An exposed β-strand poses a mixed chemical problem for a binder: its backbone offers hydrogen bonds, while its side chains can present charged and oily groups within a short distance. The site considered here, on the protein-export protein SecB from Saccharophagus degradans, combines such a strand with an adjoining loop and nearby helices. The binder was a 73-residue miniprotein, and each edit was made to the best sequence so far, called the working design. All structures and outcomes described here were predicted by a model, and none was measured experimentally.

Target sequence: MSEENTTNNEAAAAEGKAPAGFGIKRVFTKDLSFEVPAGLGAFSLQGQPNVGQDLNTQINRVDDTHYEVVLKVTVTVKMGEDKVAFLAEVHQAGIFQVVGIEGPQLQQVLSTACPQILFPYVRETIDSLAVRGGFAPVLLPQINFDALFVQAVAQAKAQADSQAEADA

Starting binder sequence: GRVVMRVPLKLYRKAKERVREVIREKAGDPDARYLIIVLPAPDGDPDEASMEVEWDEGLVKKEDVIAILREYQ

Computed backbone of the complex, before any changes:
């Protein structure tokens, strides 16, 4: 009937000298460009704005528990079909401490939670630059990084299965 | 450091890439931070662009960046 001694719980806590955790240590812009290829002529472009977006995440291990995650976003705003009003590229970086997670669970956190944290910084930076350039804010839509991760894993598996079948 | 200079609109991409190359070379550090912003010329000249270049202090001399950009004016 009696529960286990609470001393075991305290000893287990002491054994967790680096308990599982997730921390944001630093967020910063690593690289930035903003360009108006048509110059003043950008303000005379006609047509509906069309926002193109490319996104890529790079992960670098800094030490046993720290990772640099770089969210690279390129935005191109075109008027009509092919005239670029402006384009921006933002490399937004964070240093994250991740403890008590490894393998696939670690990769998932670094590929989902981390870029999710960085994306609002990118949105704000691009909107500030657009306004400074004399344009309306872009207001990049939210991104489901969990869905992107699931898709990437599925594509990697399909590629591996195709290669294994070809090699057989 | 920081400079803002005019360049011909037709040449801004070439100037941008040259400045990026020099900063990267002088820094000796691929993680060195720099920013490049290219806007329409503030006086409304349609053939000119305004190029702003900013970098962490100590990476390059301001005079070196100015000299590069003058090659495109």
């Amino acid at each position: 009937m009696s529960e286990e001694n609470t001393t075991n719980n305290e000893a287990a806590a002491a054994e967790g000298k680096a308990p599982a955790g997730f921390g944001i240590k630093r967020v910063f812009t690593k690289d930035l460009s903003f360009e108006v290829p048509a110059g003043l002529g950008a303000f005379s472009l006609q047509g509906q704005p069309n926002v193109g977006q490319d996104l890529n995440t790079q992960i670098n291990r800094v030490d046993d528990t720290h990772y640099e995650v770089v969210l690279k976003v390129t935005v191109t705003v075109k008027m009509g079909e092919d005239k670029v009003a402006f384009l921006a590229e933002v490399h937004q970086a964070g240093i994250f401490q991740v403890v008590g997670i490894e393998g696939p669970q670690l990769q998932q956190v670094l590929s989902t939670a981390c870029p999710q944290i960085l994306f609002p910084y990118v949105r704000e930076t691009i909107d500030s630059l657009a306004v400074r350039g004399g344009f309306a804010p872009v207001l990049l839509p939210q991104i489901n990084f969990d869905a992107l991760f699931v898709q990437a894993v599925a594509q990697a598996k399909a590629q591996a299965d195709s290669q294994a079948e070809a090699d057989a | 450091g920081r400079v803002v200079m005019r360049v011909p609109l037709k040449l801004y991409r070439k100037a941008k890439e040259r400045v990026r190359e020099v900063i990267r070379e002088k820094a000796g550090d691929p993680d060195a931070r720099y920013l490049i912003i290219v806007l329409p010329a503030p006086d409304g000249d349609p053939d000119e662009a305004s190029m702003e270049v900013e970098w962490d202090e100590g990476l390059v001399k301001k005079e070196d960046v100015i000299a590069i950009l003058r090659e495109y004016q």

## Design 1: L9V

L9V was disfavored by the calculation. L9, in the binder's first helix, had rested against target loop residues A38 and G39. With valine, the binder could not be placed reliably, so it is only an inference that the shorter side chain failed to reach this loop.

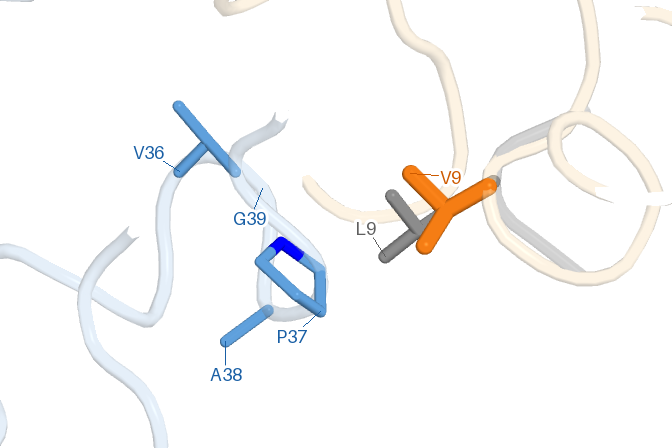
L9V laid onto the earlier design's pose, with the old side chain in gray, the new one in orange and target V36, P37, A38 and G39 in blue. These views use one predicted model apiece and draw its polar contacts as dashes; a bond that most other predictions lack is treated as absent in the text.

## Design 2: Y12H

The calculation disfavored Y12H. This first-helix tyrosine had hydrogen-bonded to target E35 and lain against both E35 and P37. The variant gave no dependable binding geometry, but histidine's smaller ring may have been unable to supply the same reach and packing.

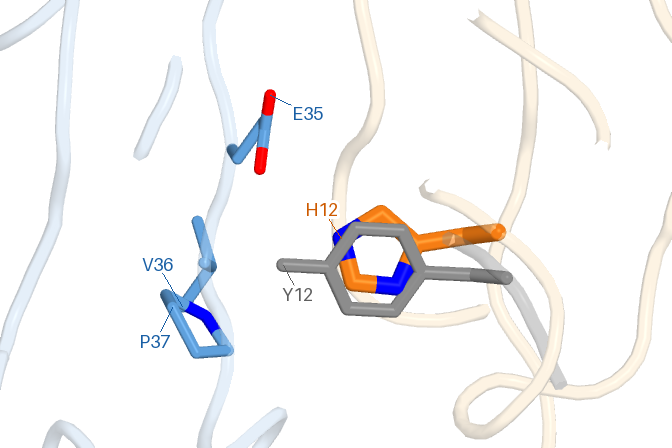
Y12H beside target E35, V36 and P37.

## Design 3: K16L

K16L was favored and entered the working design. In the first helix, leucine gave up the lysine's salt bridge to target E35 but still packed against that residue, and binder Y34 gained a backbone hydrogen bond to target L32. The salt bridge may have been dispensable because binder R13 also paired with E35, and leucine generally suits a helix.

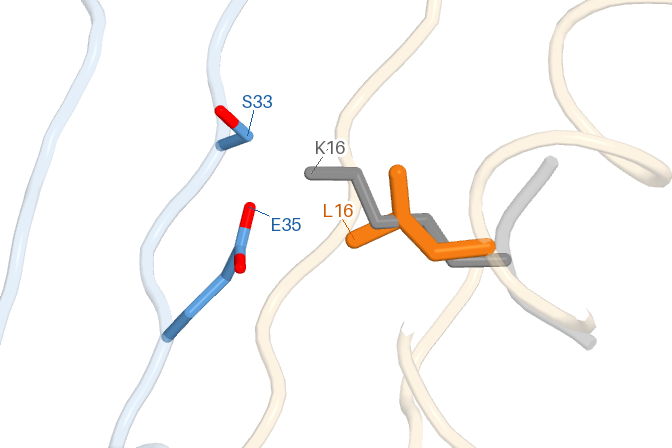
K16L with target S33 and E35.

## Design 4: Y34V

The calculation favored Y34V, which was carried forward. Y34, in the binder's second strand, had made backbone hydrogen bonds to target K30 and L32 and leaned on target D31, whereas valine only grazed these residues. The reduced contact does not explain the gain, although valine's preference for β-strands may have helped the binder's fold.

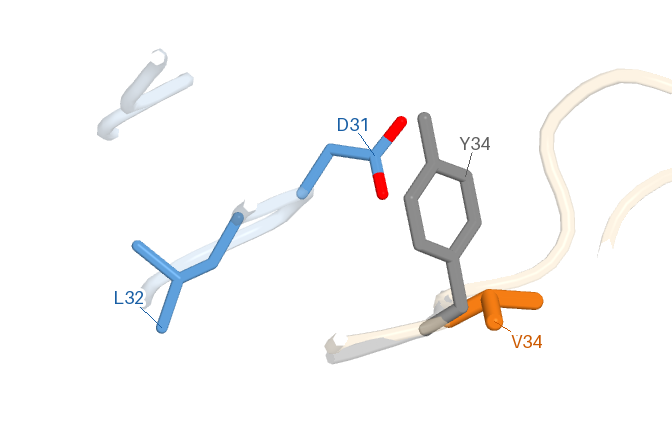
Y34V near target D31 and L32.

## Design 5: L9A

L9A was strongly disfavored. Alanine lost the leucine's contact with target A38 and G39, and the backbone hydrogen bond between binder V38 and target V36 also disappeared. Together with L9V, this suggested that position 9 needed enough nonpolar length to meet the loop, perhaps also steadying the neighboring strand pairing.

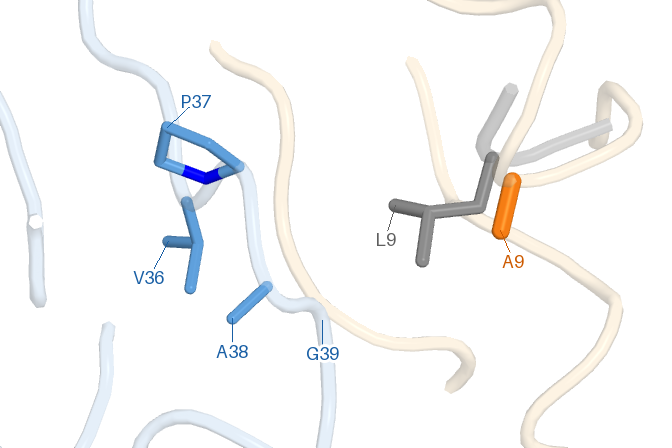
L9A alongside target V36, P37, A38 and G39.

## Design 6: L39V

The calculation weighed heavily against L39V. From the binder's second strand, leucine had touched both target F34 and R132, while valine reached only F34. The extra carbon of leucine probably allowed one side chain to span the target's strand and helix.

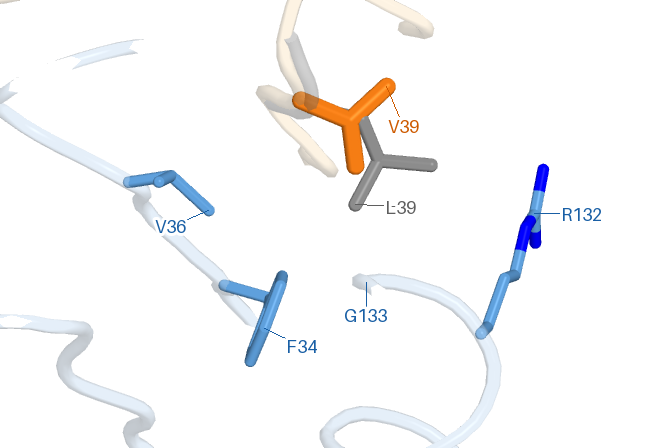
L39V among target F34, V36, R132 and G133.

## Design 7: R24E

R24E, a charge reversal in the first helix, was disfavored. The arginine had formed a salt bridge with target D31, and glutamate made no lasting contact. Binder R20 gained a hydrogen bond to the backbone of target L32, but this apparently did not make up for the lost charge pair.

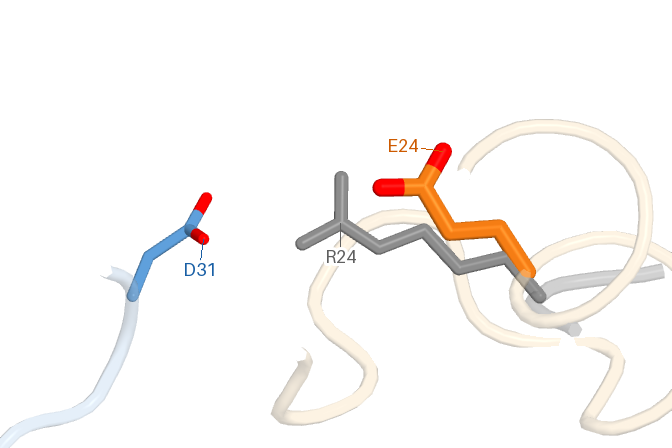
R24E and target D31.

## Design 8: I37L

I37L was disfavored by a wide margin. In the second strand, isoleucine had packed against target F34 and L129. Leucine kept L129 but exchanged F34 for target R132, while binder L35 gained contact with target D31. Because the two side chains are isomers, shape was the likely cause: β-branched isoleucine suits a strand and may have fitted better against the aromatic ring.

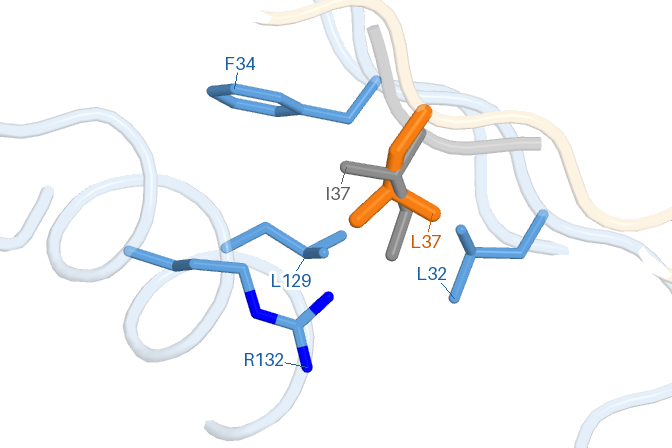
I37L with target L32, F34, L129 and R132.

## Design 9: R33D

The calculation strongly disfavored R33D. Both residues at this binder loop position touched target K30, but only arginine hydrogen-bonded to the backbone of target T29. An aspartate near a lysine might look complementary, yet its short side chain cannot donate a hydrogen bond when charged, which plausibly accounted for the loss.

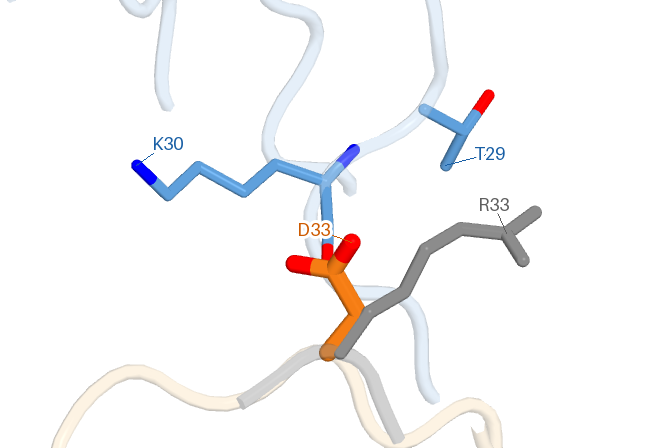
R33D beside target T29 and K30.

## Design 10: I37Q

I37Q was heavily disfavored. Like leucine at this position, glutamine contacted target L129 and R132 and lost target F34, and binder L35 again met target D31. An added hydrogen bond to R132 did not compensate. Both replacements thus pointed to the value of isoleucine's nonpolar fit against F34.

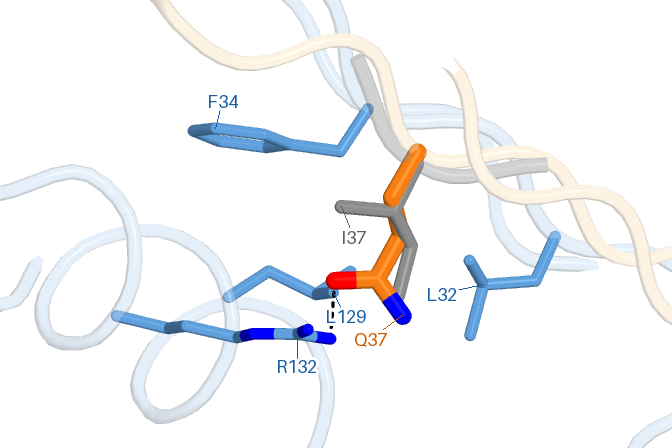
I37Q among target L32, F34, L129 and R132.

## Design 11: R6L

R6L was favored by the calculation and joined the working design. Neither arginine nor leucine at this first-strand position made a persistent contact with the target, so the interface offered no explanation. An effect on the binder's own fold or net charge is possible.

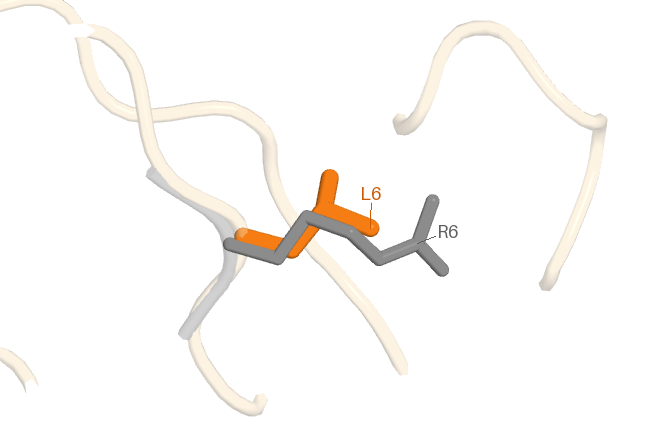
R6L, with no target residue close enough to be drawn.

## Design 12: D31S

The calculation was indifferent to D31S, and the edit was not kept. Binder D31, in a loop, had paired with target K30 in the starting design but no longer did so steadily in the working design. Serine merely brushed K30, so there seemed to be little to lose or gain.

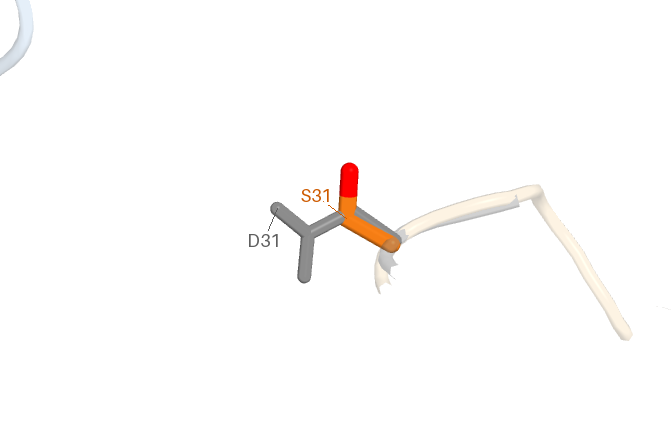
Binder edit D31S, with no target residue within drawing range.

## Design 13: K61P

K61P was neither favored nor disfavored, and lysine stayed. This binder loop position had no stable contact with the target before or after the edit. Proline restricts the backbone, but the loop apparently accommodated it.

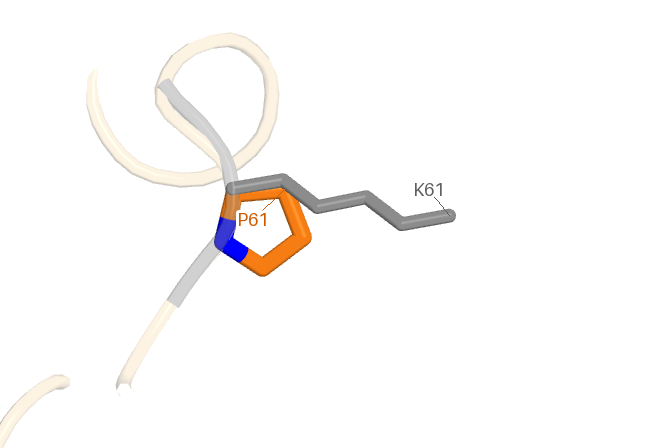
K61P, with no target residue near enough to show.

## Design 14: I68V

I68V left the assessment essentially unchanged and was not adopted. Neither residue engaged the target from the binder's second helix. Removing one carbon here appeared harmless, in contrast to the same loss at binder interface positions 9 and 39.

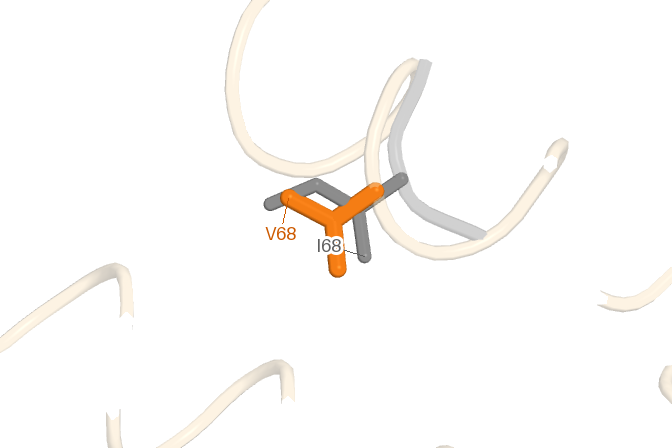
I68V, with no target residue close enough to appear.

## Design 15: E52Q

The calculation came down firmly against E52Q, by a large margin. E52, in the binder's third strand, had formed a salt bridge with target R132. Glutamine is similar in size but neutral, which suggested that the charge mattered. The variant yielded no trustworthy pose in which to examine new contacts.

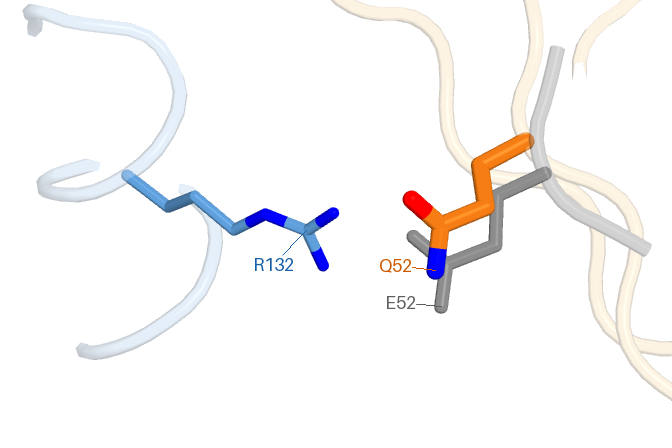
E52Q laid onto the earlier design's pose, beside target R132.

## Design 16: Y12S

Y12S was disfavored. Serine kept none of the tyrosine's contacts with target E35 and P37, and binder V38 lost its backbone hydrogen bond to target V36. Binder R13 now packed against E35, while binder R20 gained a salt bridge to target D31 and a hydrogen bond to the backbone of target L32. As with histidine, the smaller residue seemed unable to replace tyrosine's combination of ring and hydroxyl.

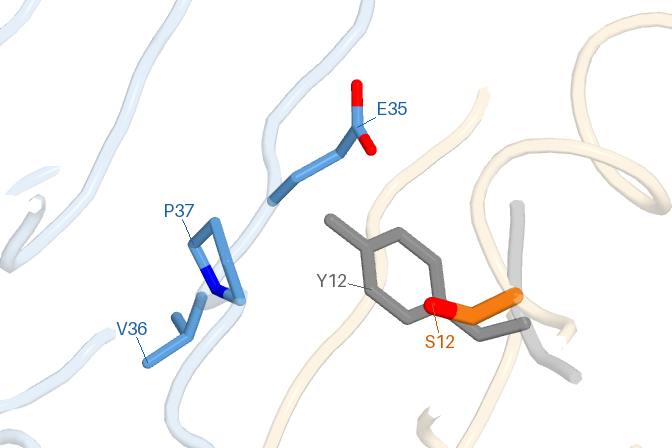
Y12S with target E35, V36 and P37.

## Design 17: R24F

The calculation disfavored R24F. Phenylalanine lost the salt bridge to target D31 and found no steady contact of its own, although binder R20 took up a salt bridge to that aspartate. Since both a neutral and an acidic replacement fared worse, losing the arginine was a likelier common cause than charge repulsion.

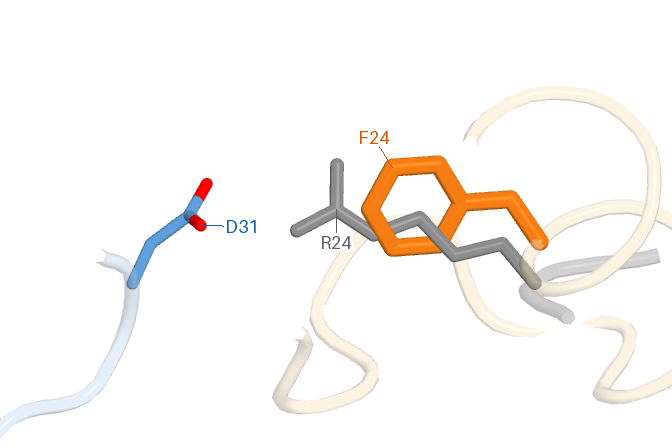
R24F and target D31.

## The final design and what the target wants

The best design overall was R6L+K16L+Y34V. The calculation strongly favored it over the start, and its interface was predicted with confidence.

Final binder sequence: GRVVMLVPLKLYRKALERVREVIREKAGDPDARVLIIVLPAPDGDPDEASMEVEWDEGLVKKEDVIAILREYQ

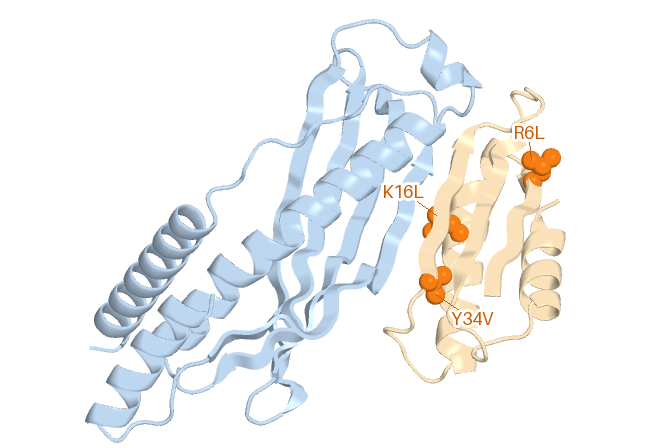
The whole final complex, with the target in pale blue, the binder in pale orange and the side chains that differ from the start as orange spheres.

The predictions favor a binder that pairs a strand with the target's own, here through backbone hydrogen bonds from binder I36 and V38 to target L32, F34 and V36. Along that strand they favor nonpolar side chains of particular shapes: isoleucine at 37 against target L32, F34 and L129, and leucine at 39 spanning target F34 and R132. Binder L35 and P40 added packing but were not varied. On the first helix, they favor leucine at 9 against the target loop and tyrosine at 12 against target E35 and P37.

Around this core, the predictions favor an acidic binder residue 52 for target R132, arginine at 24 for target D31, and arginine at 33 for the backbone of target T29. They also prefer leucine to lysine at binder position 16, so not every salt bridge is worth keeping, and they prefer binder L6 and V34 for reasons the contacts did not reveal. The edits tried at binder positions 31, 61 and 68 made little difference. To preserve predicted binding, avoid shrinking binder residues 9, 12 or 39, altering the branching or polarity of 37, and removing or reversing the charges at 24, 33 and 52.